A phenylalanine on a helix of the target, a bacterial NAD(P)H oxidoreductase, was the landmark of this binding site, with a leucine beside it and a loop of glycines and threonines nearby. The binder was a 78-residue minibinder.

Target sequence: MNNVLILFAHPRFEKSRVNRLLLKAVGGLEGITVRDLYEEYADFNIDSEKEKMLLLEHETIVWQHPLYNYASPPLIKQWIDLVIEYGWAHGIGGDHLKGKTIFNVLTTGGTRQAYSSGGHGFTLREFLAPFEQTARLCGMHYLPPFVVHGTFLLSDPEIQTYGNLYRSLLSLVTSQKFDPDTVQPYEYLNDWIGSQDAAGAT

Starting binder sequence: SLEELYNTIGDDYPGFLKRFEKVVDRMLEEGVSDEETEELLDIFRRIYEILKKAKDPAAIERLEKIFDKFVNNMGFED

Here is the predicted structure of the unmutated complex.
């Protein structure tokens, strides 16, 4: 089983109904390490050597955060700038992340419709281009995101359903049989999970 | 009031949503206080539940467009 490192970044975690449930949903799963970056680095003083060691110990990396002003909270950017170092993560001699799997787990106030081609003018995948390019630079397999849209419209049972999907996602992508190429046609990992449920029913 | 408007929701969802959109547009033009924001979010959730139970995808789509306009103009983050 592949280990998963969840790099969780929410500047106001106590106020996020959805992110609290998402983290609770993956609690107790074997091989899952959750790092609350705002708890660890309230002063933005990233211990890059510690973060690099954690990255080496995990085959699957998750950036879990809200979509704030069409981007991540700033601590994710700080983490990237200090940890994704030339000569270690990419560039000459920088092959330490090669072959790992990485994706975003996002929450957003906008509905899925808002991020369609007729919505805000850009798709959600287009807003994630810097993360995708960072992953590609490091030789990682960047997957489609797992997304909870329209968070303020969701009932508690609907949020719970997303939590169950998140657990299923982590079980599937950590399987030794997982092939990152199988998810690439899907806009969101949410859609891929749905296709797996139908296939598994056969 | 928003509660009074909500209580007019009957079987004519397109008619109701047209009225609701006009109210939301006016509130956005005038500025929405924090208290009004919480009141609107509660009303959006309650309408959404009614439309989901009615299984009316066209009405849901229209509500979501009104909601996305509201969220985008207010800059809400979860």

All structures were computed, so every effect on binding described here is a prediction and not a measurement.

In the starting model, binder helix 3 lay against that landmark, target Phe152, and its neighbour Leu153. Helix 4 ran past target Gly109, Thr111 and Gln113, and the binder's terminal loop reached toward target Tyr68 and Ser16. Each candidate was made from the template, the best design up to that point, and compared with it.

## Candidate 1: K65R

The predicted binding verdict for K65R was steady. Lys65, on binder helix 4, rested against target Gln113, and arginine did the same. Both side chains are long, flexible and positively charged, which probably made them interchangeable here. The template kept Lys65.

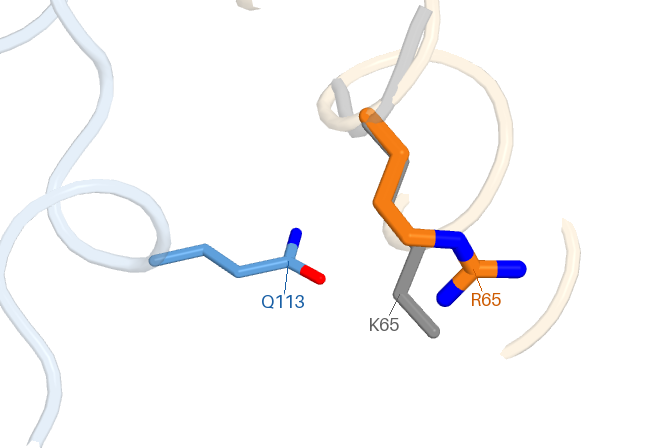
K65R beside target Gln113, with the old side chain in gray, the new one in orange and the target in blue. These views use one predicted model apiece and draw its polar contacts as dashes; a bond that most other predictions lack is treated as absent in the text.

## Candidate 2: K65H

There was reason to expect that K65H made binding much weaker. Where lysine had leaned on target Gln113, no contacts could be assigned to histidine, because the variant could not be placed reliably on the target. Its short, rigid, mostly neutral side chain may lack the reach or charge that lysine and arginine share. The mutation was dropped.

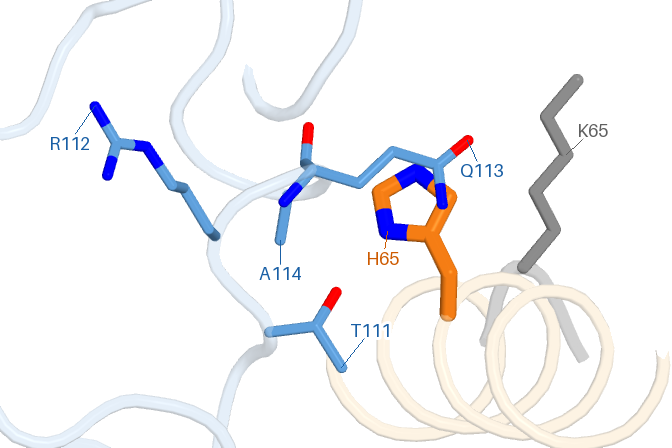
K65H laid onto the template's pose, with target Thr111, Arg112, Gln113 and Ala114.

## Candidate 3: N72D

N72D was a probable wash for predicted binding. Asn72, on binder helix 4, had formed a hydrogen bond with target Tyr70, whereas the similarly sized but charged aspartate held no lasting contact. That bond therefore seemed to contribute little. Asn72 stayed in the template.

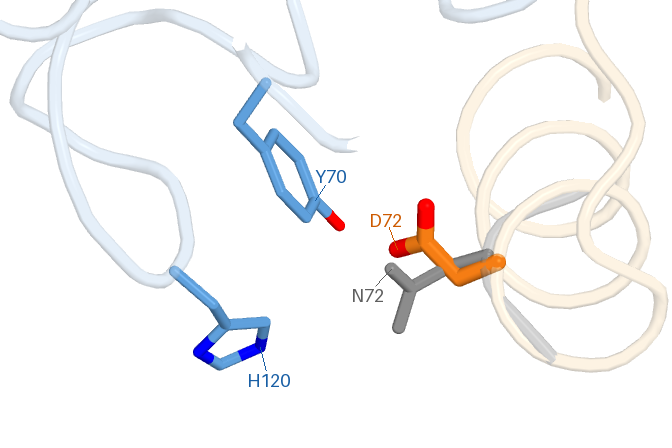
N72D with target Tyr70 and His120.

## Candidate 4: F67Y

For the F67Y variant, predicted affinity rose relative to the template. Phe67, on binder helix 4, had sat against target Thr111 and Leu153. Tyrosine preserved those contacts, extended them to target Gly109, Gly150 and Phe152, and formed hydrogen bonds with the backbone of Gly109 and Phe152.

Tyrosine is phenylalanine with a hydroxyl that can both donate and accept a hydrogen bond. Burying such a group usually pays only when partners await it, and here the target backbone appeared to supply them from opposite sides of the site. F67Y was carried forward.

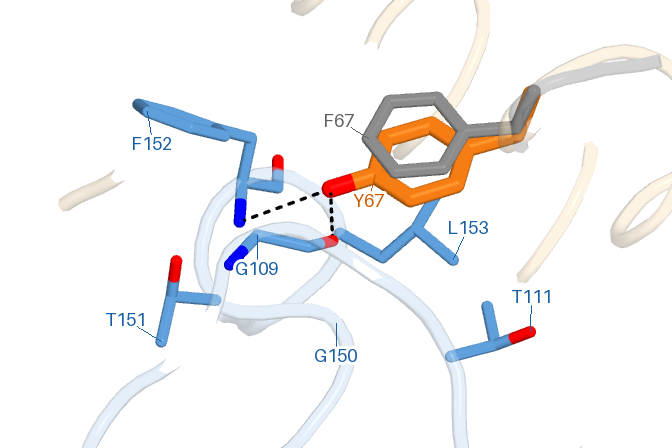
F67Y among target Gly109, Thr111, Gly150, Thr151, Phe152 and Leu153.

## Candidate 5: E49R

E49R probably left the binder holding the target just as tightly, according to the models. Glu49, on binder helix 3, had placed its negative charge close to target Glu158. Arginine removed that pairing but found no stable partner of its own. Reversing the charge was apparently not enough to help, and the template was unchanged.

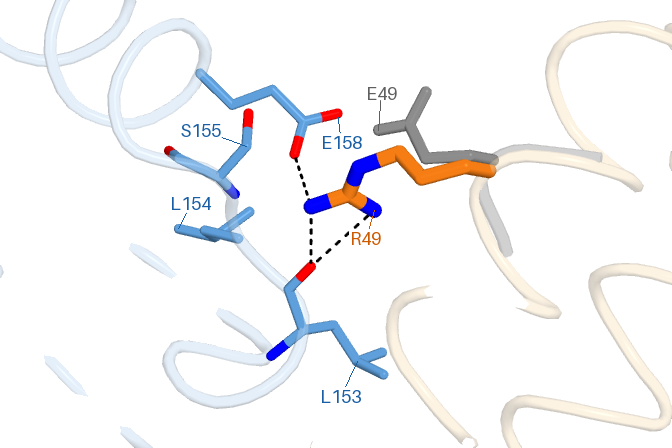
E49R near target Leu153, Leu154, Ser155 and Glu158.

## Candidate 6: E77Y

With E77Y in the binder, computed binding held steady. In the template, Glu77 of the terminal loop touched target Tyr68 and formed a hydrogen bond with the backbone of target Gly109. Tyrosine stayed against Tyr68 but exchanged the backbone bond for contact and a hydrogen bond with target Asn69. The trade seemed about even and was not kept.

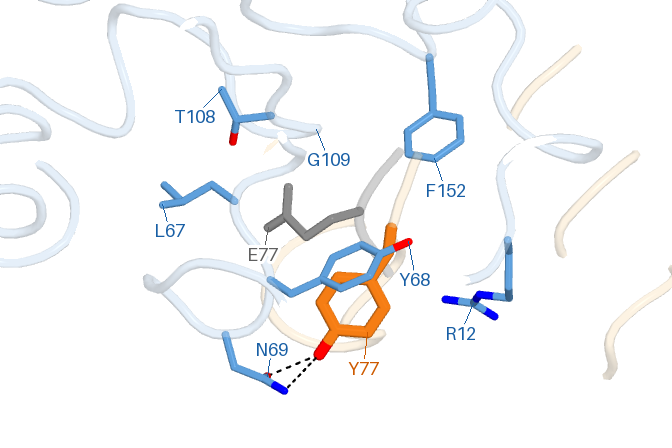
E77Y with nearby target residues, including Tyr68, Asn69 and Gly109.

## Candidate 7: E61T

E61T was expected to make binding neither stronger nor weaker. Glu61, on binder helix 4, bonded to target Gln113 through its own backbone, and threonine did likewise. A main-chain hydrogen bond can survive a change of side chain, which plausibly explained the tolerance. Glu61 was retained.

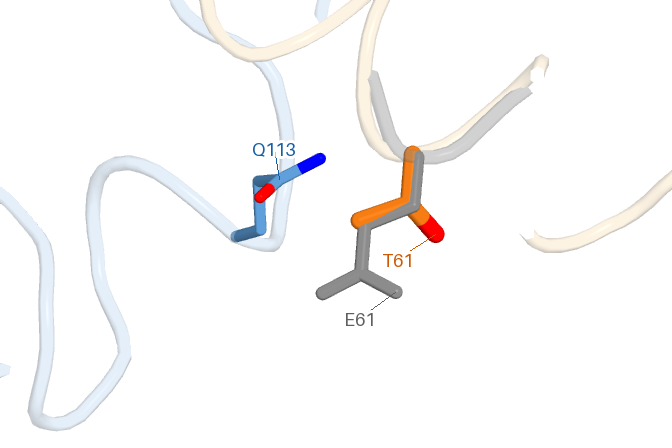
E61T beside target Gln113.

## Candidate 8: E77S

The prediction for E77S was a likely wash. Serine kept the binder loop against target Tyr68, added contact with target Thr108, and bonded to the backbone of target Leu67 in place of Gly109. Next door, binder Asp78 gained a hydrogen bond to the backbone of target Val18. The loop seemed able to rearrange its contacts without net benefit, so Glu77 remained.

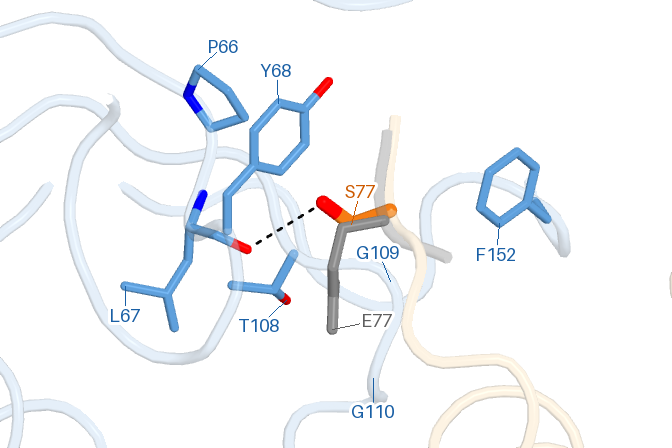
E77S with nearby target residues, including Leu67, Tyr68, Thr108 and Gly109.

## Candidate 9: F76L

Modelled affinity for the F76L variant rose above the template's. Phe76, in the binder's terminal loop, had lain against target Phe152, and leucine met the same residue, so the contacts alone did not explain the gain. A smaller, branched hydrophobic side chain may fit against that ring more easily than another aromatic. F76L joined F67Y in the template.

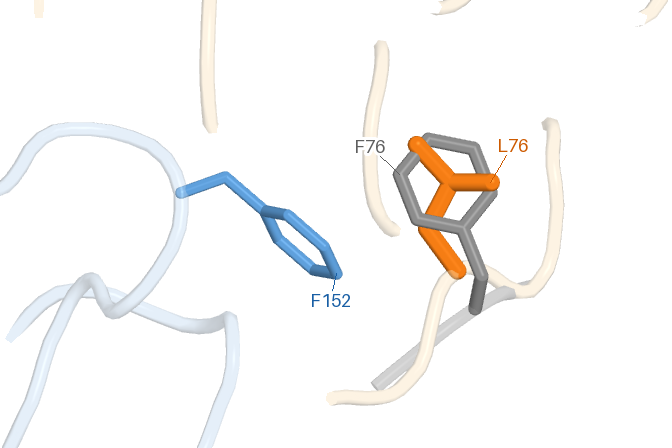
F76L against target Phe152.

## Candidate 10: E49Q

By prediction, E49Q left the binder gripping the target more tightly. Glu49 had faced the like charge of target Glu158, whereas glutamine formed hydrogen bonds with Glu158 and the backbone of target Leu153. A helical turn away, binder Arg45 stopped resting on target Phe152 and settled against Leu154, bonding to its backbone.

Glutamine has the reach of glutamate but ends in a neutral amide that can donate hydrogen bonds. Since arginine had also removed the repulsion without helping, the new bonds were the likelier source of the gain. E49Q was carried forward.

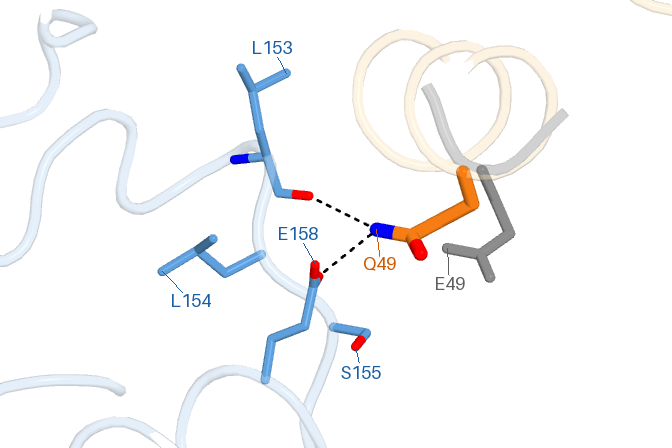
E49Q near target Leu153, Leu154, Ser155 and Glu158.

## Candidate 11: E77S

The computed verdict on E77S, now in a template carrying Leu76 and Gln49, was again steady. This time serine touched only target Tyr68, and nothing replaced glutamate's bond to the Gly109 backbone. Binder Val71 also lost contact with target Gly109, and binder Asp78 lost its bond to the backbone of target Arg17. These contacts appeared dispensable, but the mutation offered no advantage and was set aside.

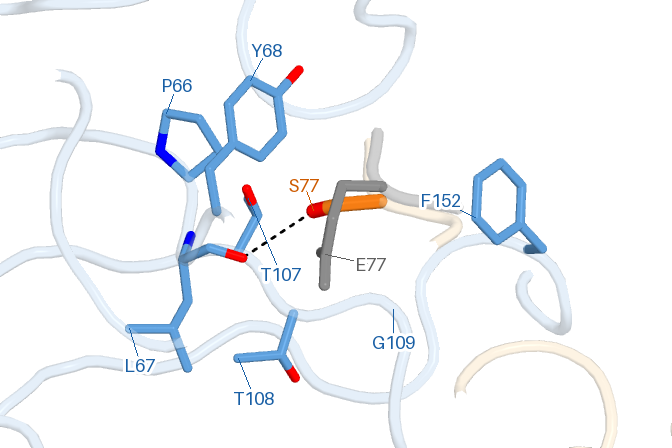
E77S with surrounding target residues, including Tyr68, Thr107, Thr108 and Gly109.

## Candidate 12: E61D

There was reason to expect little change in binding from E61D. Glu61 had used its backbone to bond with target Gln113, while the shorter aspartate used its side chain. Together with the threonine result, this suggested a permissive position on binder helix 4. The template kept Glu61.

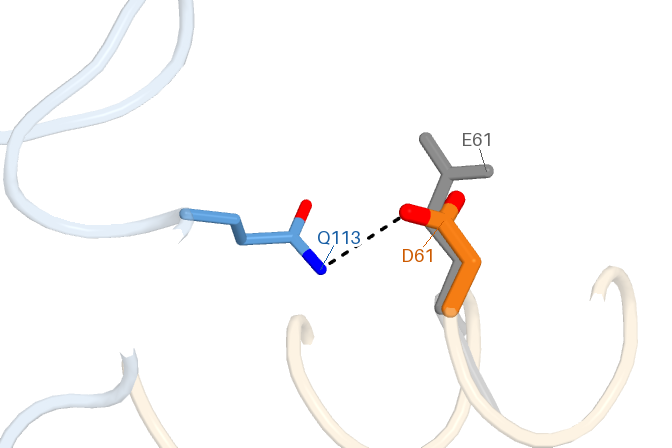
E61D beside target Gln113.

## Candidate 13: R45K

R45K was modelled as a probable wash. Arg45, on binder helix 3, lay along target Leu153 and Leu154 and bonded to the backbone of Phe152 and Leu154. Lysine lost those hydrogen bonds but still touched the leucines, and it too sat near the like charge of target Arg17. The long aliphatic stem may have mattered more than the bonds at its tip. Arg45 stayed.

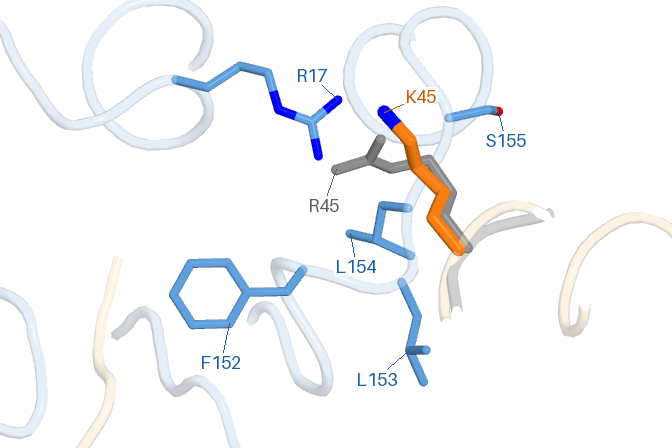
R45K with target Arg17, Phe152, Leu153, Leu154 and Ser155.

## Candidate 14: Q49N

For the Q49N variant, predicted affinity fell. Gln49 had bridged target Glu158 and the Leu153 backbone, but asparagine made no persistent contact. It carries the same amide on a chain one methylene shorter, so it probably could not reach.

Binder Arg45 also let go of target Leu154, and binder Glu77 lost its bond to target Gly109. New contacts from binder Asp78 to target Thr151 and Phe152 evidently did not compensate. Gln49 was retained.

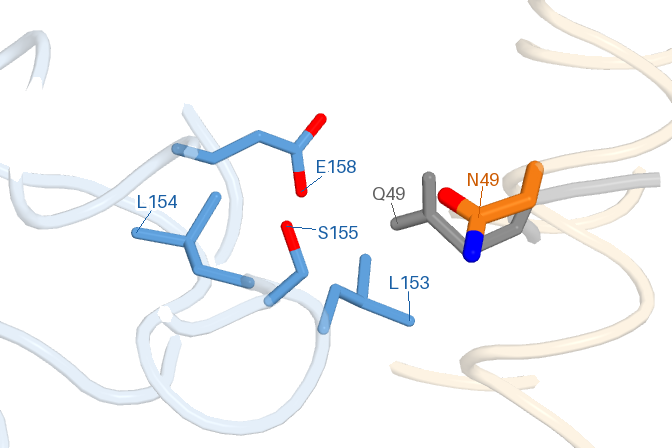
Q49N near target Leu153, Leu154, Ser155 and Glu158.

## Candidate 15: E64D

In the models, E64D left the binder holding the target far less tightly. Glu64, on binder helix 4, rested on target Thr111 and formed a hydrogen bond with Gln113. Aspartate kept both interactions and also pressed against Gln113, so the local contacts did not explain so large a loss.

Farther off, binder Arg45 lost its hold on target Leu154 and binder Gln49 lost its bond to the Leu153 backbone, while binder Val71 and Asp78 gained contact with target Phe152. The shorter acid may have shifted the binder at the expense of helix 3, or held its charge too near the target surface. The mutation was dropped.

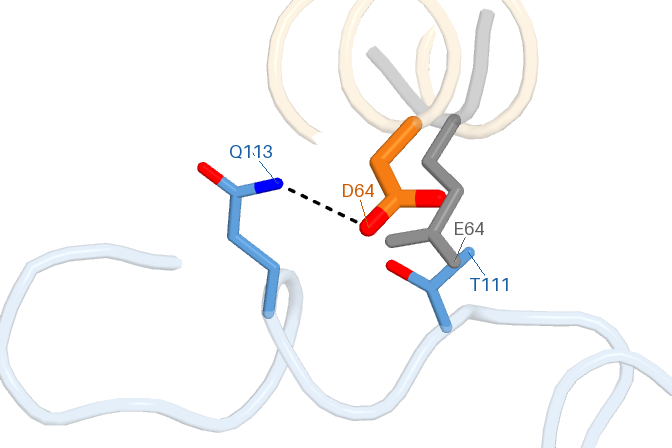
E64D with target Thr111 and Gln113.

## Candidate 16: E64L

The predicted binding verdict for E64L was steady. Leucine stayed against target Thr111 but could not form glutamate's hydrogen bond with Gln113. Binder Lys65 also lost touch with Gln113, while binder Glu77 gained contact with target Leu67.

Neither the charge nor the hydrogen bond at position 64 thus seemed essential. Glutamate and leucine both offer Thr111 more nonpolar surface than aspartate does, which could account for the pattern. The template kept Glu64.

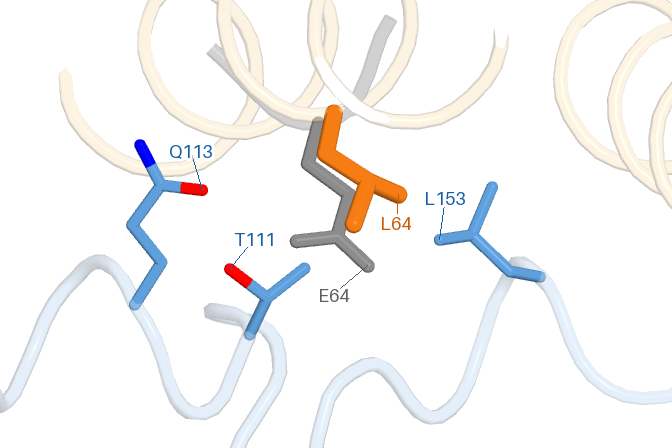
E64L with target Thr111, Gln113 and Leu153.

## Candidate 17: L41Y

L41Y was expected to make binding weaker. Leu41, on binder helix 3, touched target Phe152, as did tyrosine. Binder Phe44 and Asp78 gained contact with target Leu153 and Phe152, respectively, but Asp78 no longer rested on target Ser16. Binder Arg45 and Gln49 also lost their respective bonds to the backbone of target Leu154 and Leu153. The bulkier ring may have nudged helix 3 out of position, and Leu41 was kept.

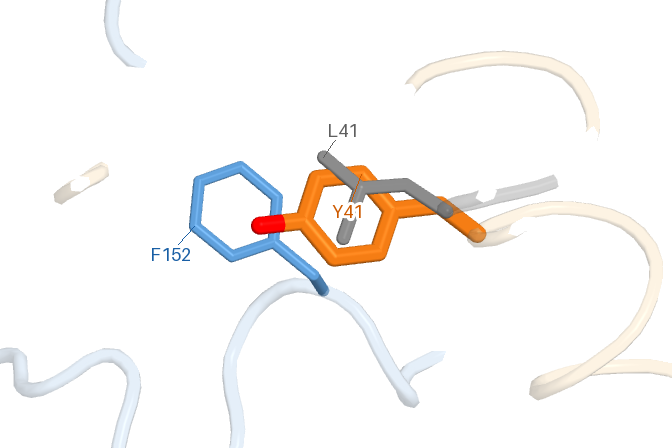
L41Y against target Phe152.

## The resulting design

The best design combined F67Y/F76L/E49Q. It was predicted to bind far better than the start, and its interface was modelled with confidence.

Final binder sequence: SLEELYNTIGDDYPGFLKRFEKVVDRMLEEGVSDEETEELLDIFRRIYQILKKAKDPAAIERLEKIYDKFVNNMGLED

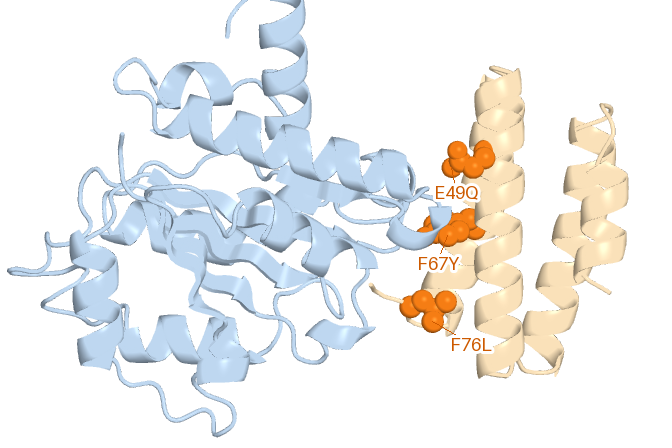
The whole final complex, with the target in pale blue, the binder in pale orange and the side chains of Gln49, Tyr67 and Leu76 as orange spheres.

## What this target wants from a binder

The predictions favored a binder that surrounded target Phe152 and Leu153 with nonpolar side chains while forming hydrogen bonds to the nearby backbone. Tyrosine at binder position 67 did both, linking that patch to target Gly109. Leucine was preferred to the aromatic alternatives at binder positions 41 and 76. At position 49, glutamine offered a neutral donor long enough to reach target Glu158 and the Leu153 backbone, and it outperformed glutamate, arginine and asparagine.

On helix 4, the predictions favored glutamate or leucine at position 64 and lysine or arginine at 65. Binder positions 45, 61, 72 and 77 accepted the replacements tried without clear gain or loss. Binder Tyr48 against target Leu153, Lys52 in a salt bridge with target Glu158, Asp68 bonded to target Thr111, and Asp78 beside target Ser16 were also part of the interface, though their importance was untested.

The changes to avoid, by these predictions, were above all aspartate at 64 and histidine at 65, followed by a shortened amide or an acid at 49 and aromatic bulk at 41 or 76.